# A helical minibinder against an ABC-type dipeptide transporter

The surface this binder covers, on an ABC-type dipeptide transporter from Gammaproteobacteria, is a leucine-rich hydrophobic stretch bordered by polar and charged side chains. The 93-residue minibinder lays its first helix along it, with further contacts from its second and third helices.

Target sequence: MALLHVENLRVEIPLGQDTLHAVRGLDFQVERGEMLCIVGESGCGKSLTSLALMDLLPRKARRTATTLSLDGIDMLTQSERQTCDLRGNRLAMIFQEPMTSLNPAYSIGDQLSEVLTRHRKVSRKEALQRAAQMLEKVGISNASERLRQYPHQLSGGLRQRVIIAMALMCEPDVIIADEPTTALDVTIQAQILRLIRDIQKELGLAVIFITHDLGLVARIADRVAVMYAGQIVETAPAVELFENP

Starting binder sequence: HHHHHHHSSEDRRYFIYIMRAFYRFFKDYHHHHHHGHSMSPEELKQLAKILLEFYGDYFDADELLYALSSLDLDEEQYEVFLKIVLKFLEEHQ

Predicted starting complex, target first:
């Protein structure tokens, strides 16, 4: 049915004697090829929802759901090894802060190839060839030269394109893009958003796009989920939401 | 848990995202409730405790200290975090 199916997702964080209910029963689903935008104010639980989907919450935090499935896989019953095989492989992320997210100690090629070799039985040579192809797909020329470069040698826009290529390396089913343009200037933001949407359409990707910017949502979303205080208060096709204010 | 102390760049990216996600959640949750107020010392301590739970699984000490420098902390907040982290590292090294 739906590629990603989320029902009654909850996140509870202990704070001394009290418990913070950061995510308070979310229901949503994402189809193959669909761009779902989750929109809300900062602090409403958007990024913690992303952590819950990726199983990246600390052990003392509690993740529960009635349903949390990716392509029929029950994500709540996966072993640690199985979960690690999902992260970066079938469920990937476009990271928010390109300069800090890219490891300054390793070349672009090292980091891109690592994503693929962690999940697949391929040689480093094959992984680097795939990385070059992916850099070209995200609009980076001279891929061989770029693979040998380090993060500080790239502009902010190029670093963000590398992060996008990184998310694509294992050909995932779902990509989570959490405010992927916030660190960029306005003109570069538009280019990156178009890139994400074009790749999403070309590859038929399911994307969960997290933002606080309604203007962005109007431009790119197929469906919108409005989140407030740990809950989704409205879900609708983007056309219905913005054409009937 | 024996995650070899050979932390991949992918694991490092996850930890940085985790750190920023929790930091922004607590910072912005507090801001919405008490407009103009910063995160309390107790909220900072809880954030630090949450983040140190991931120590050893995703970071060694140098990577943890580097990741802390990437947060948008003011001087007072940074000092609170650094104090907690250094005490933890002394007790575990």
């Amino acid at each position: 049915m739906a590629l990603l199916h989320v029902e009654n997702l909850r996140v509870e964080i202990p704070l001394g004697q009290d418990t913070l209910h950061a995510v308070r029963g979310l229901d949503f689903q994402v189809e193959r090829g669909e761009m779902l935008c989750i929109v809300g104010e900062s602090g409403c639980g958007k990024s913690l929802t992303s952590l819950a989907l990726m199983d990246l919450l600390p052990r003392k935090a509690r993740r529960t759901a009635t349903t949390l499935s990716l392509d029929g896989i029950d994500m709540l019953t996966q072993s640690e090894r199985q979960t690690c095989d999902l992260r970066g492989n079938r469920l990937a992320m476009i990271f928010q802060e390109p300069m800090t997210s890219l490891n300054p100690a390793y070349s672009i090629g090292d980091q891109l190839s690592e994503v693929l070799t962690r999940h697949r039985k391929v040689s480093r040579k094959e992984a680097l060839q795939r990385a070059a192809q992916m850099l070209e797909k995200v609009g980076i020329s001279n891929a061989s030269e770029r693979l040998r470069q380090y993060p500080h040698q790239l502009s902010g826009g190029l670093r963000q394109r590398v992060i996008i290529a990184m998310a694509l390396m294992c050909e995932p089913d779902v990509i989570i893009a959490d405010e992927p343009t916030t660190a960029l200037d306005v003109t570069i933001q538009a280019q990156i958003l178009r890139l994400i949407r074009d790749i999403q359409k070309e590859l038929g990707l399911a994307v969960i796009f997290i933002t606080h910017d309604l203007g962005l949502v109007a431009r790119i979303a197929d469906r919108v989920a409005v989140m407030y205080a740990g809950q989704i208060v409205e879900t609708a096709p983007a056309v219905e939401l913005f054409e009937n204010p | 848990h024996h995650h070899h102390h050979h932390h991949s760049s992918e694991d490092r990216r996850y930890f940085i995202y985790i750190m920023r996600a929790f930091y922004r959640f607590f910072k912005d949750y507090h801001h919405h409730h008490h407009h103009g107020h910063s995160m309390s010392p107790e909220e900072l301590k809880q954030l630090a405790k949450i983040l140190l739970e991931f120590y050893g699984d995703y970071f060694d000490a140098d990577e943890l200290l580097y990741a802390l420098s990437s947060l948008d902390l003011d001087e007072e907040q940074y000092e609170v975090f650094l104090k907690i982290v250094l005490k933890f590292l002394e007790e575990h090294q």

Every structure and binding effect described here is computed rather than measured. Each trial makes replacements in the current lead, the best design so far, beginning with the starting binder.

## Trial 1: Ser9Arg, Asp28His, Glu53His

Binder Ser9 hydrogen-bonds to target Asn103 and Glu114, Asp28 rests on target Ser42, and Glu53 lies against target Pro58 and bonds to the Arg59 backbone. After these replacements the modelled interface is less stable, so they are dropped.

Arg9 gains a salt bridge to target Glu114 and His28 bonds to the target's Ser42 backbone, but His53 only grazes target Lys60. Binder Glu10 and Arg12 also lose hydrogen bonds. The losses may outweigh the gains, though no single replacement can be blamed.

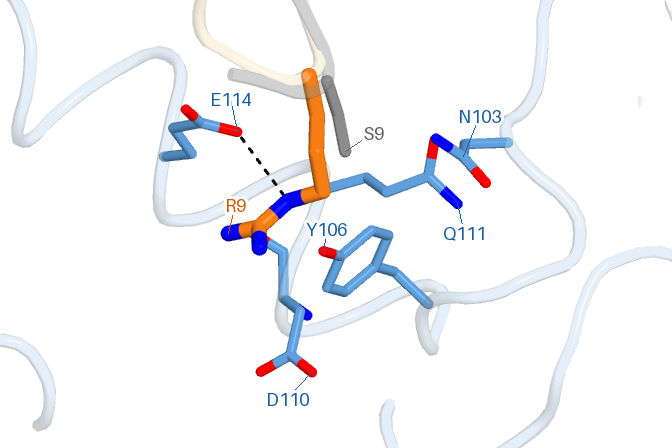
Ser9Arg near target Asn103, Tyr106 and Glu114, with the old side chain gray, the new one orange and target residues blue. Throughout, dashed lines are the polar contacts of just the one model drawn; the text counts only contacts that most of the models share.

## Trial 2: Tyr14Asp, Tyr29Phe

Binder Tyr14 sits among target Met54, Leu56, Arg87 and Phe95 and hydrogen-bonds to the Gly88 backbone, while Tyr29 touches target Leu20. The computed verdict is greatly reduced binding.

The variant cannot be placed reliably, so there are no new contacts to read. I suspect Tyr14Asp, which removes a well-packed ring and puts a charge among largely hydrophobic neighbours, whereas Tyr29Phe removes only a hydroxyl.

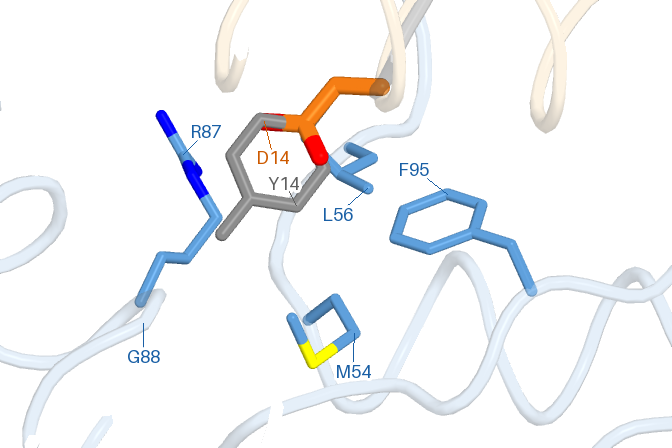
Tyr14Asp with target Met54, Leu56, Arg87, Gly88 and Phe95.

## Trial 3: Ile16Ala, Ala21Gln, Phe22Val

On the first helix, Ile16 brushes target Thr100, Ala21 faces target Leu51, and Phe22 spans target Ile13, Leu48, Leu51, Leu57 and Pro58. The variant's predicted affinity falls sharply.

No dependable binding geometry emerges. Changing two adjacent residues over target Leu51 may disrupt the fit, but their effects cannot be separated from each other or from Ile16Ala.

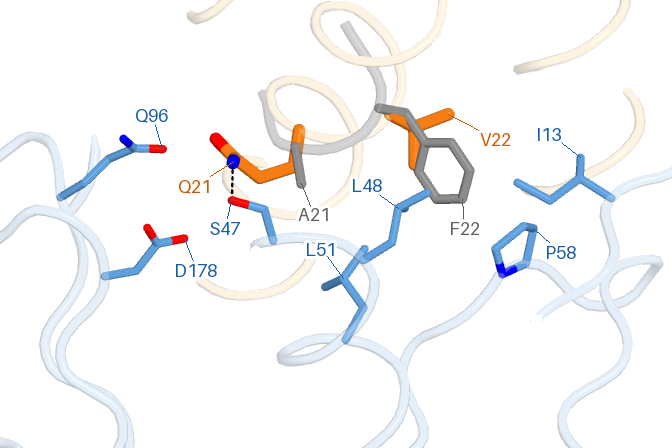
Phe22Val and Ala21Gln with target Ile13, Ser47, Leu48, Leu51 and Pro58.

## Trial 4: Tyr29Phe, Tyr58Glu

Binder Tyr29 lies on target Leu20, while Tyr58, on the second helix, has no consistent partner. According to the prediction, these replacements leave the binder about as good at holding the target, and the current lead stays.

Phe29 just skims target Gly43, and Glu58 remains unengaged. The hydroxyl at position 29 looks dispensable, which strengthens the case against Tyr14Asp in trial 2.

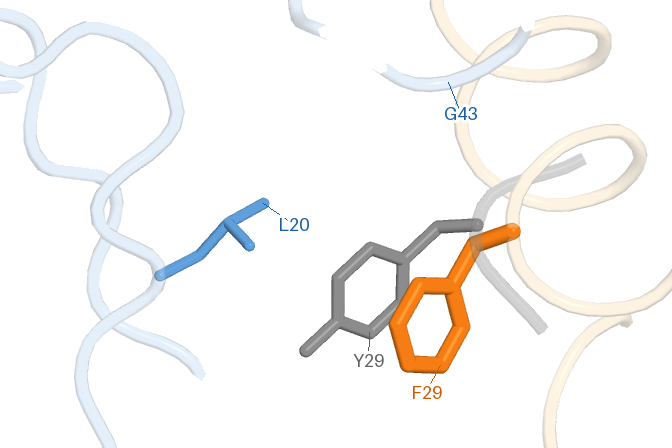
Tyr29Phe with target Leu20 and Gly43.

## Trial 5: Ala21Gly, Tyr29Trp, Glu53Asn

Binder Ala21 touches target Leu51, Tyr29 meets target Leu20, and Glu53 lies along target Pro58 and Arg59. Together the replacements are expected to weaken binding severely.

The modelled placement is too uncertain to show why. Glycine could loosen the first helix, tryptophan could be too bulky, or asparagine could fall short of the target backbone.

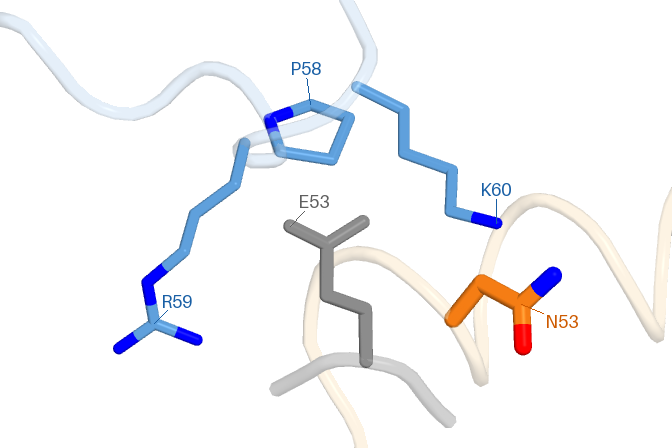
Glu53Asn, with the variant laid onto the earlier design's pose, beside target Pro58, Arg59 and Lys60.

## Trial 6: Ser8Tyr, Arg20His, Phe22Leu

Binder Ser8, just ahead of the first helix, hydrogen-bonds to target Arg118. Arg20 forms a salt bridge with target Glu97, and Phe22 covers the patch around target Leu51. The variant's predicted effect is negligible, and it is not kept.

Tyr8 lies against target Glu114 and Arg118, His20 touches Glu97 without the salt bridge, and Leu22 retains only Leu51. New hydrogen bonds, from binder Glu10 to target His119 and binder Arg24 to target Ser47, may compensate.

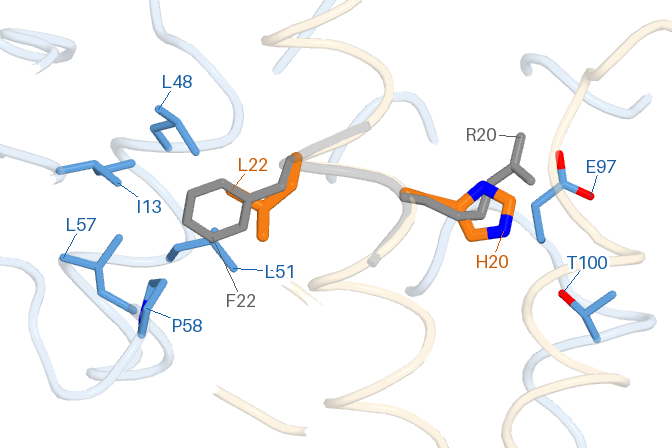
Phe22Leu and Arg20His with target Ile13, Leu48, Leu51, Pro58 and Glu97.

## Trial 7: Phe22Val, Tyr55Trp

Binder Phe22 reaches across the target's leucines to Ile13 and Pro58, while Tyr55, on the second helix, makes no lasting contact. The modelled interface after these replacements is about as stable as before, so the current lead stands.

Val22 touches only target Pro58, Trp55 finds no steady partner, and binder Phe26 picks up target Ile13. The ring at position 22 appears replaceable, so Phe22Val alone is unlikely to explain trial 3.

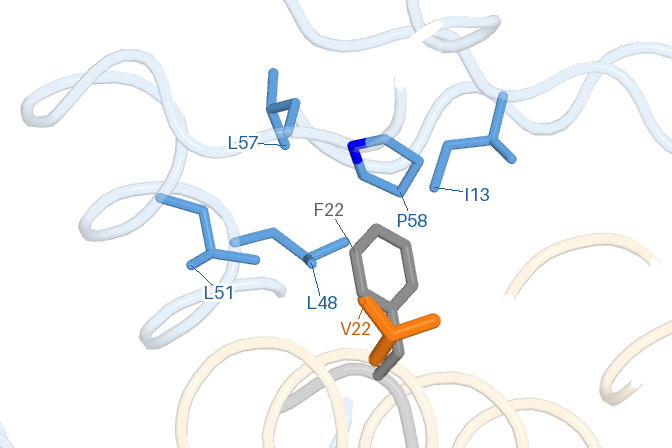
Phe22Val with target Ile13, Leu48, Leu51, Leu57 and Pro58.

## Trial 8: Arg12His, Arg13Tyr, Tyr17Leu

Binder Arg12 bonds to the target's Thr100 backbone, and Arg13 lies on target Phe95 and Met166 while bonding to Gln111. Binder Tyr17 nestles against target Leu51, Met93 and Phe95, hydrogen-bonding to Ser50 and Asp178. The computed verdict is reduced binding.

There is no trustworthy pose to inspect. Leucine cannot supply tyrosine's side-chain hydrogen bonds, which is a plausible cost, but losing either arginine could matter too.

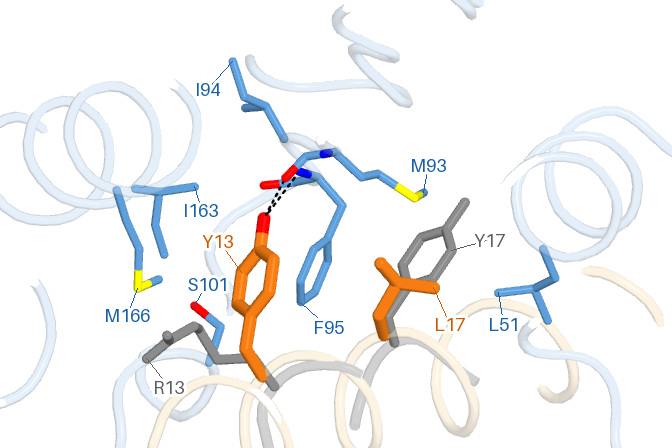
Arg13Tyr and Tyr17Leu with target Leu51, Met93, Phe95, Ser101 and Met166.

## Trial 9: Arg12Met, Tyr14Asn, Asp28Val

Binder Arg12 contacts target Thr100 and Asn103, Tyr14 fills the site between target Met54, Leu56, Arg87 and Phe95, and Asp28 touches target Ser42. The variant's predicted affinity decreases.

Met12 scarcely reaches Asn103, Asn14 keeps only Leu56, and Val28 rests on target Ser42 and Gly43. Read alongside trial 2, this suggests that a short polar side chain is a poor substitute for Tyr14, although the lost Arg12 bond may contribute.

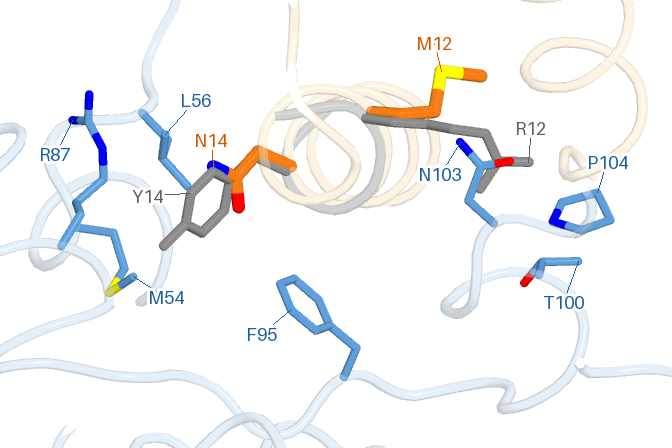
Tyr14Asn and Arg12Met with target Met54, Leu56, Phe95, Thr100 and Asn103.

## Trial 10: Ile16Val, Ala21Pro, Arg24Tyr

Binder Ile16 and Arg24 make glancing contact with target Thr100 and Gln96 respectively, and Ala21 sits on target Leu51. According to the prediction, the replacements make the binder much worse at holding the target.

The complex has no well-defined arrangement. Proline is my suspect: it lacks the amide hydrogen a helix needs and could kink the main binding helix. The other replacements are not excluded.

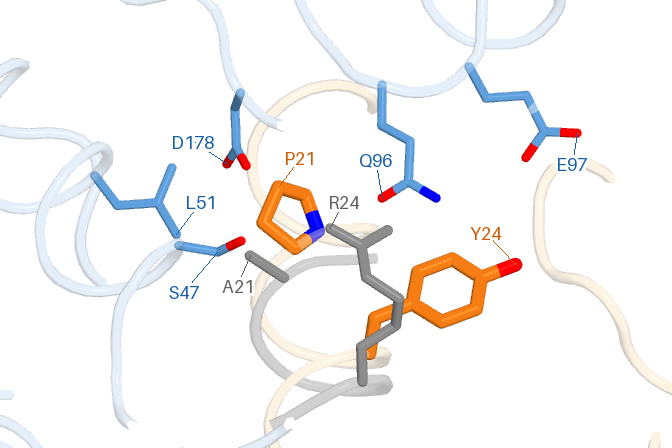
Ala21Pro and Arg24Tyr with target Ser47, Leu51, Gln96, Glu97 and Asp178.

## Trial 11: Ser9Arg, Ile18Ala, Tyr29Phe

Binder Ser9 contacts target Asn103, Gln111 and Glu114, Ile18 leans on target Leu56, and Tyr29 on target Leu20. The combination is expected to improve binding, and all three replacements enter the current lead.

Arg9 lies against target Tyr106 and forms a salt bridge with Glu114, while Ala18 and Phe29 keep the old partners. Binder Tyr14 gains a bond to the target's Met93 backbone, and binder Glu10 moves from target Arg118 to His119. The new charge pair may help, but it also formed in trial 1, so the accompanying replacements seem to matter.

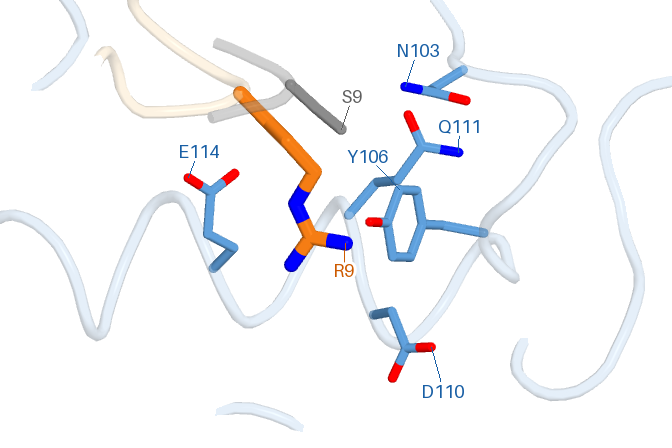
Ser9Arg with target Asn103, Tyr106, Asp110, Gln111 and Glu114.

## Trial 12: Asp11Glu, Phe54Leu, Tyr55Leu

In the current lead, Asp11 pairs with target Arg118, Phe54 touches target Ile13 and Pro58, and Tyr55 now meets target Pro58 and bonds to the Leu56 backbone. The computed effect is inconsequential, and the replacements are not carried forward.

Glu11 bridges to both target Arg87 and Arg118. Both leucines preserve the packing, though the tyrosine's hydrogen bond goes. Either gains and losses cancel, or aliphatic side chains suffice here.

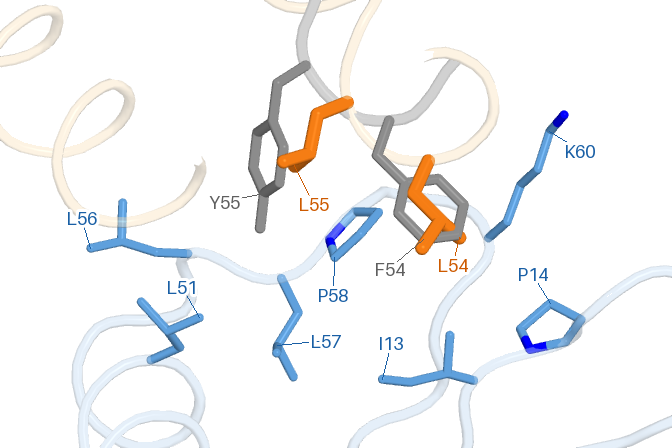
Phe54Leu and Tyr55Leu with target Ile13, Leu56, Leu57 and Pro58.

## Trial 13: Ala21Glu, Tyr66Arg

Binder Ala21 contacts target Leu51, while Tyr66, on the third helix, rests on target Thr100 and bonds to the Met99 backbone. The modelled interface is roughly as stable as before, leaving the current lead unchanged.

Glu21 keeps Leu51 and hydrogen-bonds to target Ser47, perhaps offsetting repulsion from nearby target Asp178. Arg66 settles against target Pro104. Position 21 can apparently take a longer side chain, so size alone does not explain the earlier losses.

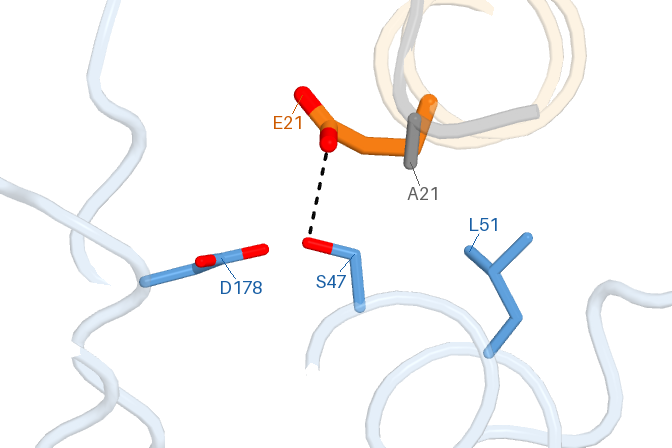
Ala21Glu with target Ser47, Leu51 and Asp178.

## Trial 14: Ala21Phe, Phe22Tyr, Phe25Met

Binder Ala21 meets target Leu51, Phe22 touches target Ile13, Leu48 and Pro58, and Phe25 lies among target Leu20, Ala22, Gly43, Gly45 and Leu48. The predicted verdict is weaker binding.

Phe21 and Tyr22 both contact target Leu48 and Leu51, but Met25 holds nothing consistently. Losing the ring at position 25 is the simplest explanation, though the bulkier neighbours could also shift the helix.

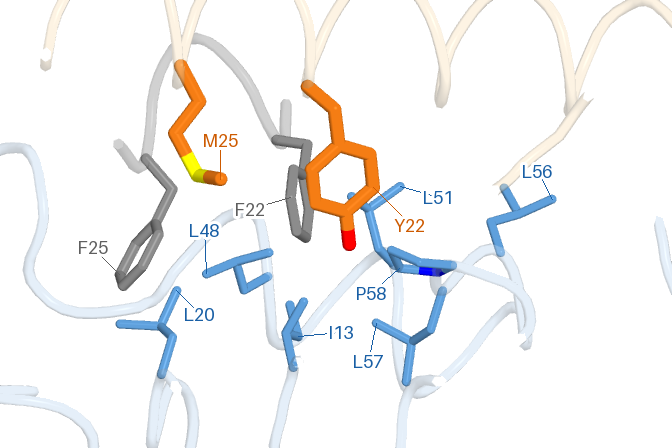
Phe22Tyr and Phe25Met with target Ile13, Leu20, Leu48, Leu51 and Pro58.

## Trial 15: Ser8Thr, His33Lys

Binder Ser8 touches and hydrogen-bonds to target Arg118, while His33, far along the first helix, has no regular contact. The variant's predicted affinity increases, and both replacements are kept.

Thr8 makes the same contacts as serine, and Lys33 remains free of the target. Elsewhere, binder Glu10 regains its salt bridge with target Arg118, and binder Tyr17 packs against target Ser50. These shifts may help, but contacts at the replaced positions do not explain the gain.

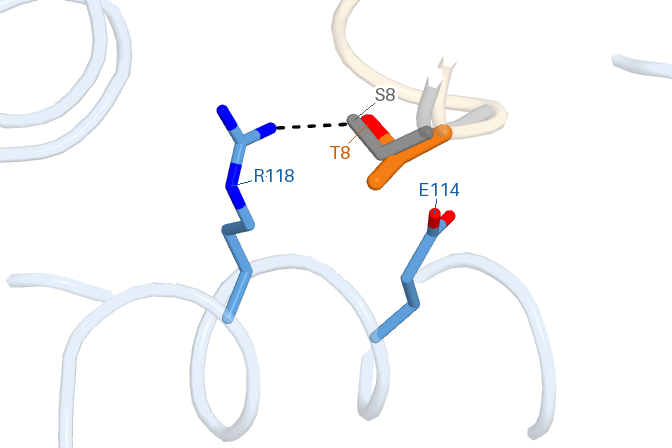
Ser8Thr with target Glu114 and Arg118.

## What this target wants from a binder

The best design comes from trial 15 and carries Ser8Thr, Ser9Arg, Ile18Ala, Tyr29Phe and His33Lys. It is predicted to bind far better than the starting binder, with a confidently modelled interface.

Final binder sequence: HHHHHHHTREDRRYFIYAMRAFYRFFKDFHHHKHHGHSMSPEELKQLAKILLEFYGDYFDADELLYALSSLDLDEEQYEVFLKIVLKFLEEHQ

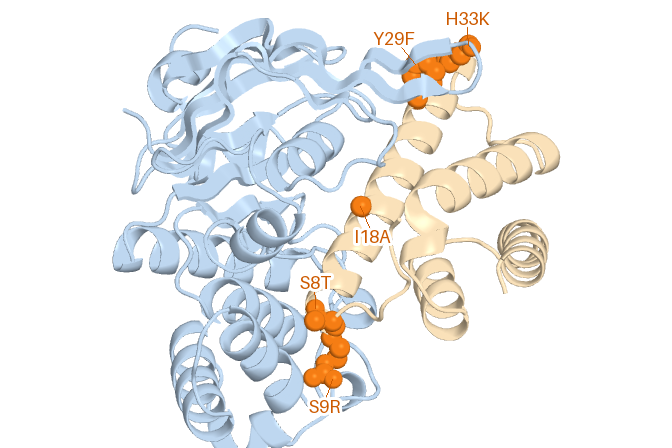
The final complex, with the target pale blue, the binder pale orange and side chains that differ from the start as orange spheres.

The predictions favor a continuous first helix with aromatic anchors. Binder Tyr14 and Tyr17 combine packing around target Met93 and Phe95 with hydrogen bonds, the former to the target backbone and the latter to target Ser50 and Asp178. Binder Phe25 covers target Leu20, Gly43 and Leu48. Every variant lacking one of these rings is predicted to bind worse, although each also carries other replacements.

Around this core, the favored design matches charges: binder Arg9, Arg20 and Arg24 pair with target Glu114, Glu97 and Asp178 respectively, and binder Glu10 and Asp11 with target Arg118, which also bonds to binder Thr8. Smaller hydrophobic side chains appear tolerable at binder positions 18, 22, 54 and 55, and position 29 needs no hydroxyl. Alanine is the safe choice at 21, although glutamate is accommodated.

The predictions argue against short polar residues at binder position 14, replacing Arg12, Arg13 and Tyr17 together, giving up the ring at 25, and putting proline or glycine in the middle of the binding helix.